# Side-chain substitutions in a minibinder against Nocardia RNA polymerase subunit beta

A site that mixes exposed aromatic rings with arginines and aspartates requires a binder to cover nonpolar surface without leaving charged groups buried and unpaired. A 75-residue helical minibinder faced this problem on a sequence from the beta subunit of Nocardia DNA-directed RNA polymerase.

Target sequence: MAMVDDTLGAITMPAELAARVRLHMQRQGIRLGPIISHPRSSRWTWLVRPDIPDDVATFARLFRAQIAVARPGGEIALPSPVRRHRGFRCWSQAPADGYRPSGMVVLTAVDACGGLSRRHRC

Starting binder: QNHFSEKKMKKKIEKLFKLKKEIRKLFKMLKKNPNDKKIKRKLLRNLRKAFQLMFELTYFENDEAAKEADKYFKQ

The two are predicted to dock like this:
Amino acid sequence: MAMVDDTLGAITMPAELAARVRLHMQRQGIRLGPIISHPRSSRWTWLVRPDIPDDVATFARLFRAQIAVARPGGEIALPSPVRRHRGFRCWSQAPADGYRPSGMVVLTAVDACGGLSRRHRC
Amino acid sequence: QNHFSEKKMKKKIEKLFKLKKEIRKLFKMLKKNPNDKKIKRKLLRNLRKAFQLMFELTYFENDEAAKEADKYFKQ
């Protein structure tokens, strides 16, 4: 587990959206930073610099899209270094040199991918 | 480290649905009173709680937890 603080934030979102966001960021030449896959819940967690303001309108759009921003003092579940079974938490993008994108940059990419539209109820 | 409890997961899901309902209600109230700081404060608190619960749904790596989490994420 890692702690959310002034230098480490997180955004979790549906895996299908996250894959589109990754491709979009790559096409725009934006570095990805570390991304965690949670296969059992079909979600990815992006590790980011925590620069998303506490704004009601922004948080409401994220909530309706099933996107969550980690709180200061919260925890992030990291991949186990010894676990290798498929279907377990793993790095979709491994950490390298300490780089993490701006949380606002990731959310802008989410918006560009249509990810802040209300989810269909199937 | 974390012991899975179906009961604990069901409580988190129930709390998320309750928060979703309360958040919708508070947004209707805010539309009628856009400058009400008490409503905005309540909204932020509830949204932060909901975000925390959504992260917690990813902590467990088993099929039973995934089935419970799907009740919320897949509606």

All structures and binding effects described here were predicted by computation, and none was measured. Each candidate was built from and compared with the template, the best design up to that point.

## L44F and F73L

The L44F and F73L substitutions were predicted to diminish binding. Binder Phe44 met the same target residues as leucine had: Asp54, Asp55, Val56 and Phe59. Binder Leu73 stayed against target Arg43, but binder positions 72 and 73 lost their backbone hydrogen bonds to target Gln66, a possible source of the penalty.

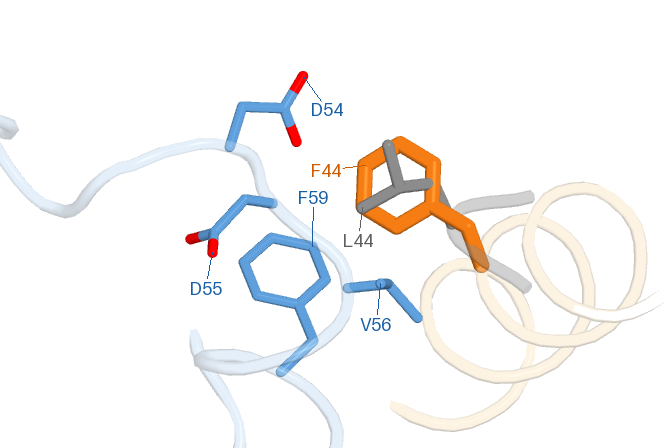
L44F beside target Asp54, Asp55, Val56 and Phe59, with the old side chain gray, the new one orange and target residues blue. Each close-up shows one of several predicted models, with close polar atoms joined by dashes; the text follows the consensus of the predictions, so the two can differ.

## M54F and T58Y

With M54F and T58Y, the candidate was far inferior by the score. Binder Met54 had lain across target Phe63, Gln66, Ile67 and Ala68, of which phenylalanine retained only Ala68. Binder Tyr58 hydrogen-bonded to target Arg43 but gave up target His38 and Arg89. Rigid rings may have been too bulky for this stretch of the binder's second helix.

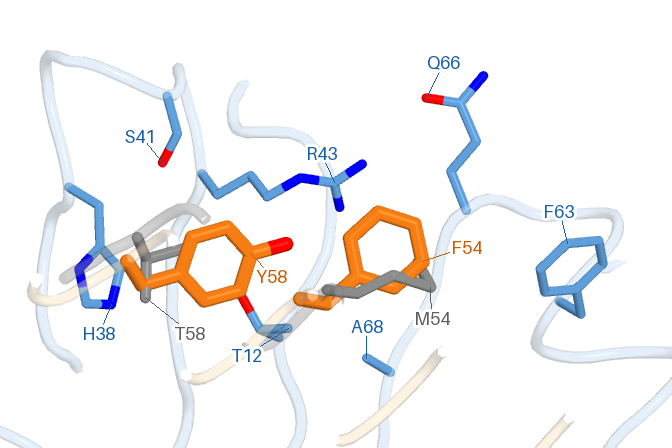
T58Y and M54F with target Thr12, His38, Ser41, Arg43, Phe63, Gln66 and Ala68.

## F55N and A66V

Combining F55N with A66V left predicted binding about the same, and the template was retained. Binder Asn55 only grazed the patch around target Thr12 and Ala68 to Ala70 that phenylalanine had covered, while binder Val66 stayed on target Arg40. Binder Thr58 exchanged its hydrogen bond to target Arg89 for bonds to target Ser41 and Arg43, perhaps offsetting the lost packing.

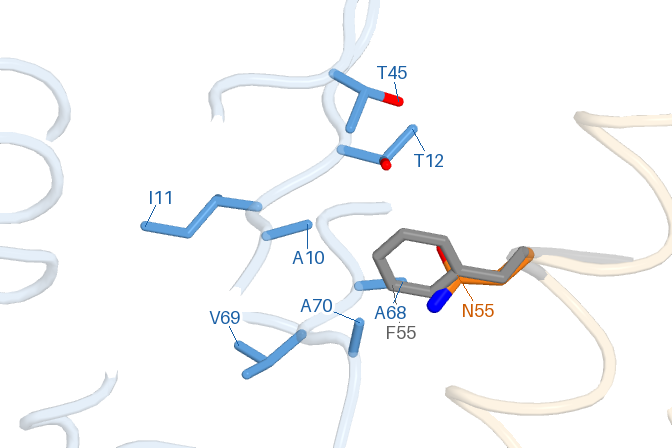
F55N among target Ala10 to Thr12, Thr45 and Ala68 to Ala70.

## L57Y and A66V

By the model, L57Y with A66V was less likely to bind. Binder Tyr57 gained a hydrogen bond to the backbone of target Ser41, which leucine had only brushed, but distant contacts with target Val56 and Asp54 were lost. Binder Val66 still met target Arg40 and had been tolerated in the previous pairing, making the tyrosine the likelier cause.

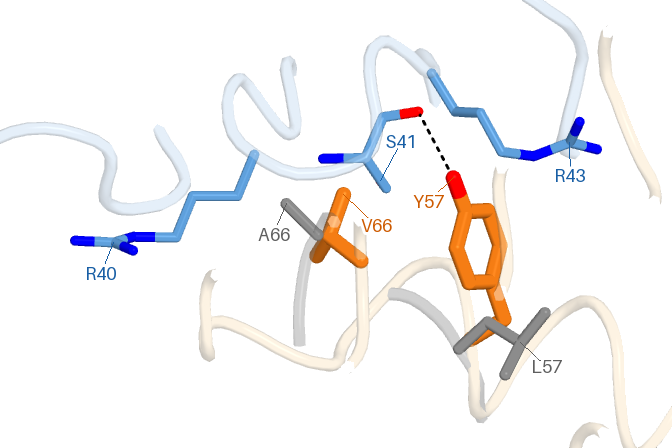
A66V and L57Y near target Arg40, Ser41 and Arg43.

## I23W and L44N

Together, I23W and L44N were predicted to diminish binding sharply. In the template, binder Ile23 rested on target Phe63, and binder Leu44 on the patch around target Val56 and Phe59. The candidate could not be placed reliably, so its contacts could not reveal whether the bulky indole or the polar amide was responsible.

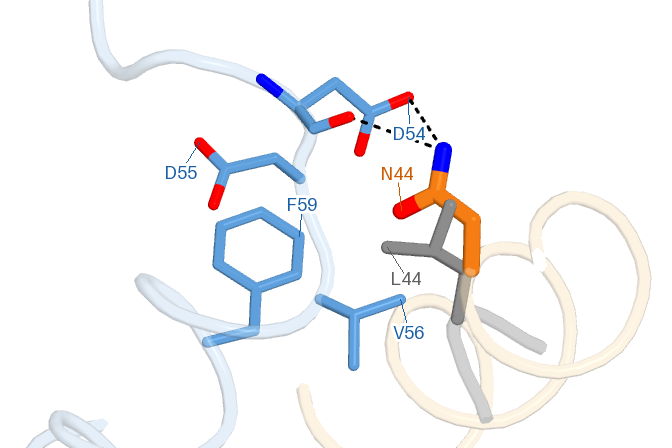
L44N with target Asp54, Asp55, Val56 and Phe59.

## K40T and E61Q

The K40T and E61Q candidate was comparable by the score and was not adopted. Binder Thr40 largely withdrew from target Val56. Binder Gln61 lost glutamate's salt bridge to target Arg89, but kept the backbone hydrogen bond and the packing on target Phe88 and Arg89, and added a backbone bond to target Arg40. A neutral side chain of similar shape apparently sufficed.

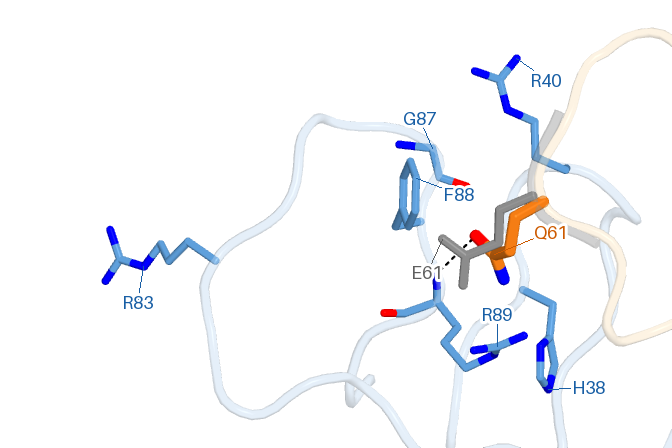
E61Q amid target His38, Arg40, Arg83, Gly87, Phe88 and Arg89.

## L44I and Y72F

L44I and Y72F made the design far less likely to bind, by the model. Binder Ile44 kept target Val56 and Phe59 but no longer reached target Asp54 and Asp55. Binder residue 72 traded its backbone hydrogen bond to target Gln66 for contact with target Phe63. Isoleucine branches closer to the backbone than leucine and may have fitted poorly, although neither substitution was isolated.

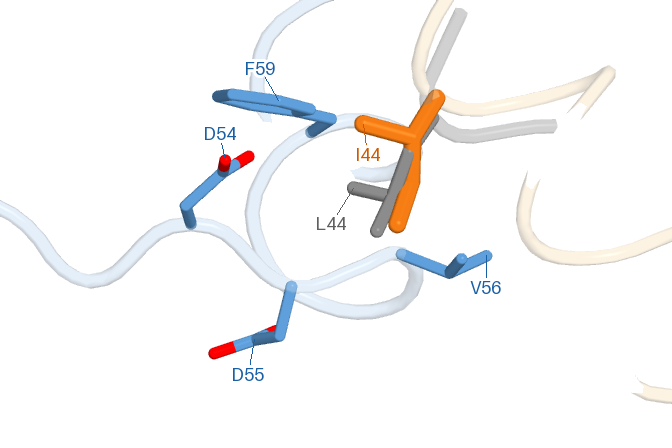
L44I next to target Asp54, Asp55, Val56 and Phe59.

## L44H and F73E

Predicted binding was essentially unchanged by L44H and F73E, so the starting design remained the template. Binder His44 preserved leucine's contacts and added a hydrogen bond to target Asp54, suiting the polar rim of this patch. That may have balanced the retreat of binder Glu73 from target Arg43 and the loss of hydrogen bonds to target Gln66.

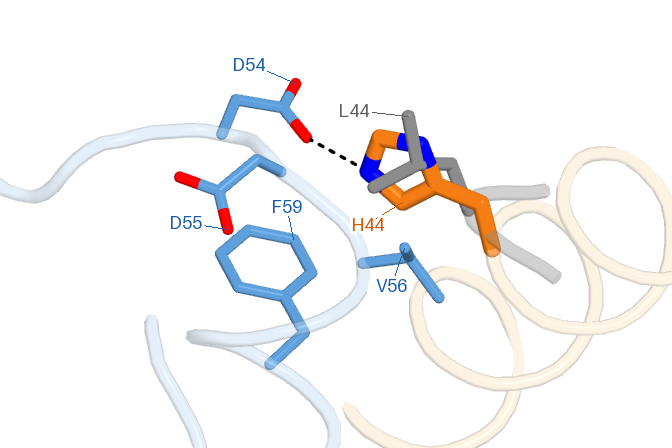
L44H alongside target Asp54, Asp55, Val56 and Phe59.

## A50G and F55M

The A50G and F55M pair was predicted to boost binding, and both substitutions entered the template. Binder Gly50 had little of alanine's contact with target Phe63, which binder Leu16 now reached. Binder Met55 covered less than phenylalanine but held target Thr12, Ala68 and Ala70. Binder Thr58 again switched its hydrogen bonding from target Arg89 to Ser41 and Arg43. Reduced bulk may have let the helix settle while preserving packing that asparagine had lacked.

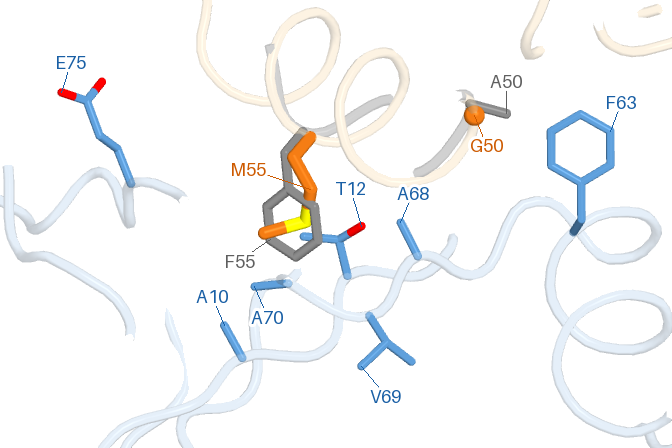
F55M and A50G with target Ala10, Thr12, Phe63, Ala68 to Ala70 and Glu75.

## E61W and N62E

Against the new template, E61W with N62E was inferior by the score. Binder Glu61 had formed salt bridges with target Arg84 and Arg89, whereas tryptophan simply leaned on target Arg40. Binder Glu62 took over the Arg89 bridge, but binder Thr58 lost target Ser41 and Arg43. Moving the charge along the loop seemed not to preserve the surrounding geometry.

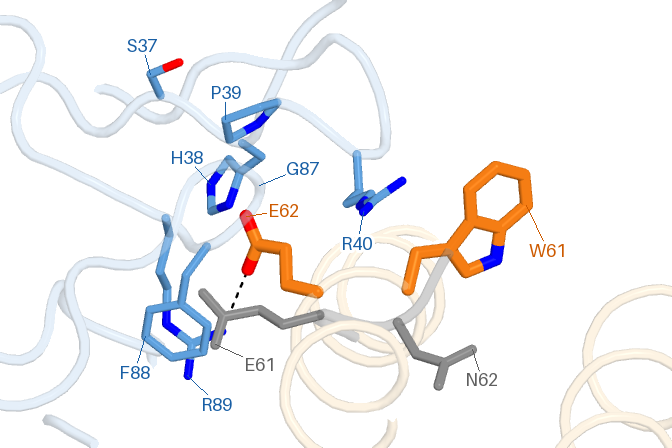
N62E and E61W near target His38, Arg40, Phe88 and Arg89, with the old binder superposed on the new pose.

## K20E and Y72F

K20E and Y72F made little difference by the score and were not carried forward. Binder residue 20 touched target Phe63 with either charge, and binder Phe72 kept tyrosine's packing and backbone hydrogen bond to target Gln66. The hydroxyl appeared dispensable, which pointed toward L44I in the earlier pairing, although the templates differed.

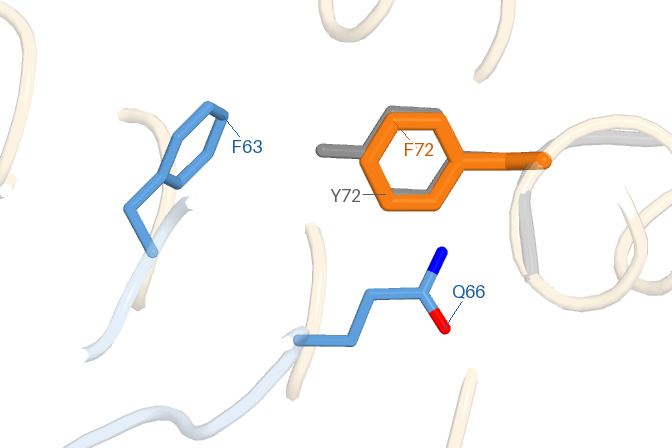
Y72F beside target Phe63 and Gln66.

## M55R and E61P

A candidate bearing M55R and E61P was less likely to bind, by the model. Binder Arg55 hydrogen-bonded to the backbone of target Val69 but abandoned target Thr12 and Ala68. Binder Pro61 contacted target Arg40 in place of Arg84, Phe88 and Arg89. Losing an acid while adding a base probably suited this arginine-rich surface poorly.

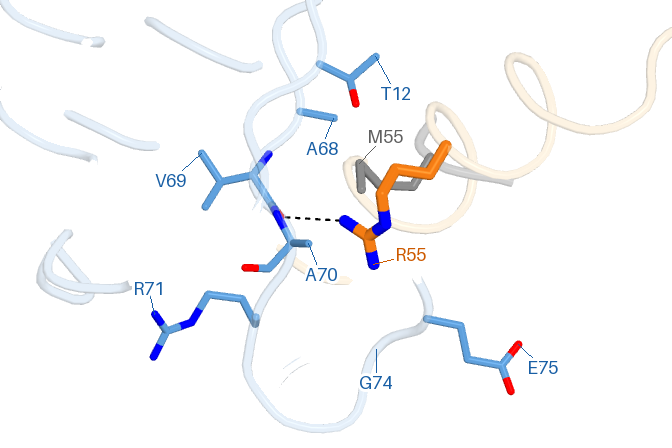
M55R among target Thr12, Ala68 to Arg71, Gly74 and Glu75.

## T58S and Y72A

T58S and Y72A were predicted to diminish binding. Lacking threonine's methyl group, binder Ser58 kept its backbone bond to target Ser41 but lost the packing on target Thr12 and His38 and the hydrogen bond to target Arg43. Binder Ala72 released target Gln66. Either truncation could have accounted for the decline.

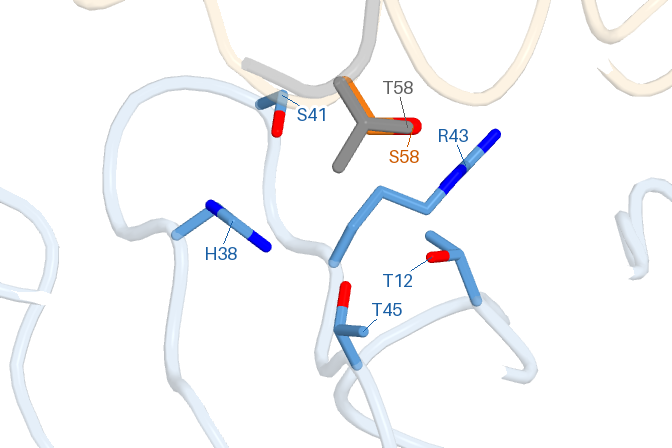
T58S with target Thr12, His38, Ser41, Arg43 and Thr45.

## Q52E and F73M

By the score, Q52E with F73M was inferior. Binder Gln52 had merely skimmed target Gly74, and glutamate found no lasting partner. Binder Met73 lost phenylalanine's hold on target Arg43 and Gln66, and binder Tyr72 also left Gln66, suggesting that the end of the third helix had loosened.

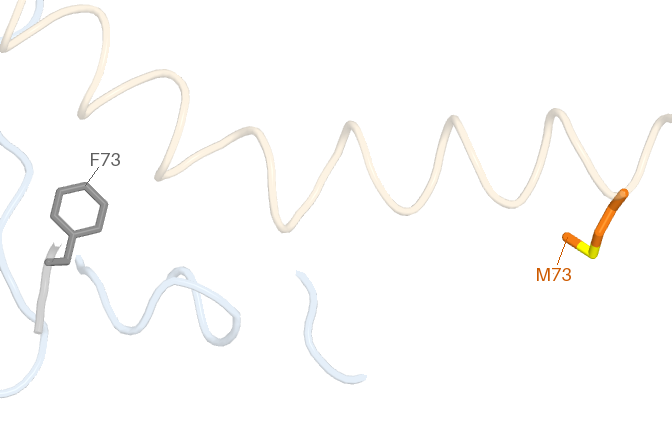
F73M, with the old binder superposed on the new pose and no target residue near enough to draw.

## F51L and Y72R

Introducing F51L and Y72R was predicted to diminish binding greatly. Binder Phe51 had spanned target Phe59, Leu62, Phe63, Ala68 and Val69, and the smaller leucine fell short of Ala68 and Val69. Binder Arg72 lost target Gln66. An underfilled hydrophobic center and a detached third helix may both have contributed.

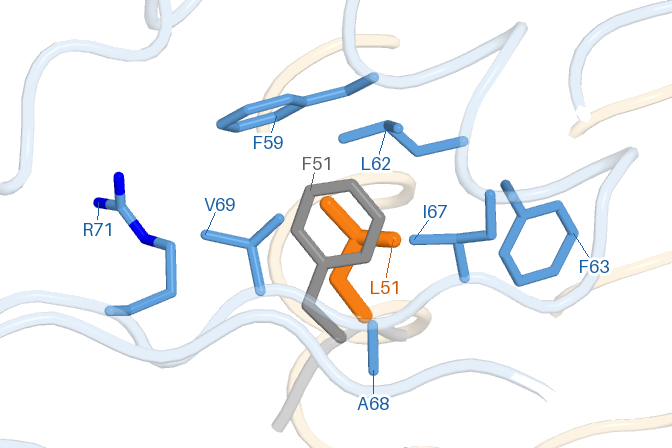
F51L amid target Phe59, Leu62, Phe63, Ile67 to Val69 and Arg71.

## L47T and F60Y

The L47T and F60Y candidate was superior by the score and became the template. Binder Thr47 kept target Phe59 but relinquished leucine's contacts with target Ala60 and Phe63. Binder Ile23 now reached target Ala60, and binder Phe27 moved from target Val56 to Ala57, so the smaller residue may have made room for the first helix. Binder residue 60 scarcely met target Arg40 before or after, leaving its role unexplained.

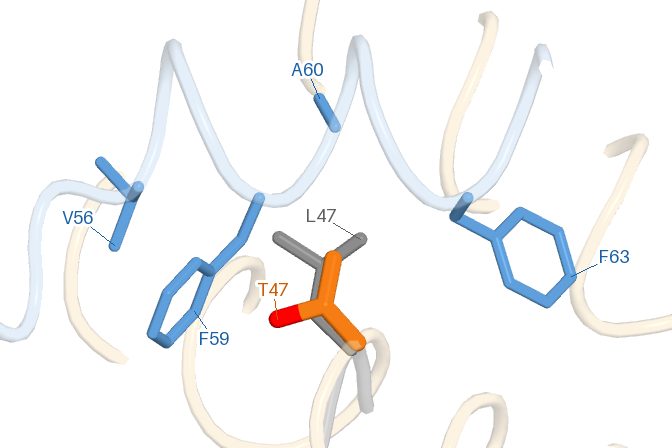
L47T near target Val56, Phe59, Ala60 and Phe63.

## T58S and F73I

With T58S and F73I, the design was much less likely to bind, by the model. Binder Ser58 again lost target His38 and the hydrogen bond to target Arg43, while binder Ile73 lacked phenylalanine's contact with that same arginine. Weakening both partners of Arg43 at once may explain the size of the effect.

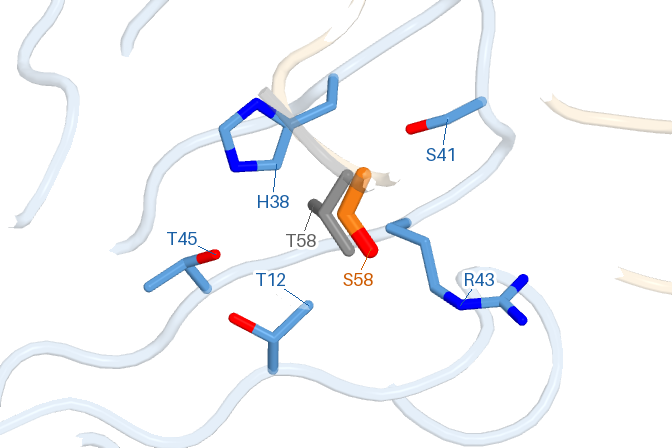
T58S beside target Thr12, His38, Ser41, Arg43 and Thr45.

## The resulting design and the target's preferences

The best design carried L47T, A50G, F55M and F60Y. It was superior to the start by the score, and its interface was modelled with confidence.

Final binder: QNHFSEKKMKKKIEKLFKLKKEIRKLFKMLKKNPNDKKIKRKLLRNTRKGFQLMMELTYYENDEAAKEADKYFKQ

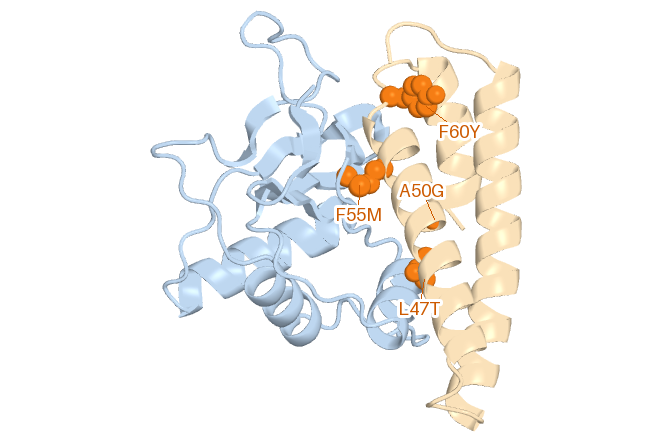
The final complex, with the target pale blue, the binder pale orange and side chains that differ from the start as orange spheres.

Because substitutions came in pairs, preferences at single positions remained inferences. The predictions favored a nonpolar face on the binder's second helix, with aromatic Phe51 and flexible Met54 and Met55 covering the target surface around Phe59, Phe63 and Ala68. Small residues at binder positions 47 and 50 accompanied new contacts from binder Leu16, Ile23 and Phe27. Binder position 44 suited leucine and tolerated histidine, whereas candidates with phenylalanine, isoleucine or asparagine there were inferior.

At the polar edge, the predictions favored binder Thr58 against target His38, Ser41 and Arg43, and glutamate or glutamine at binder position 61 beside target Arg89. Salt bridges from binder Arg48 and Asp63 to target Asp54 and Arg40, respectively, were retained but never probed. Aromatic residues at binder positions 72 and 73 generally held target Gln66 and Arg43, although Glu73 was tolerated alongside His44. The predictions disfavored candidates that put large rings at binder positions 23, 54, 57, 58 or 61, shortened binder Phe51 or Thr58, or combined arginine at 55 with proline at 61.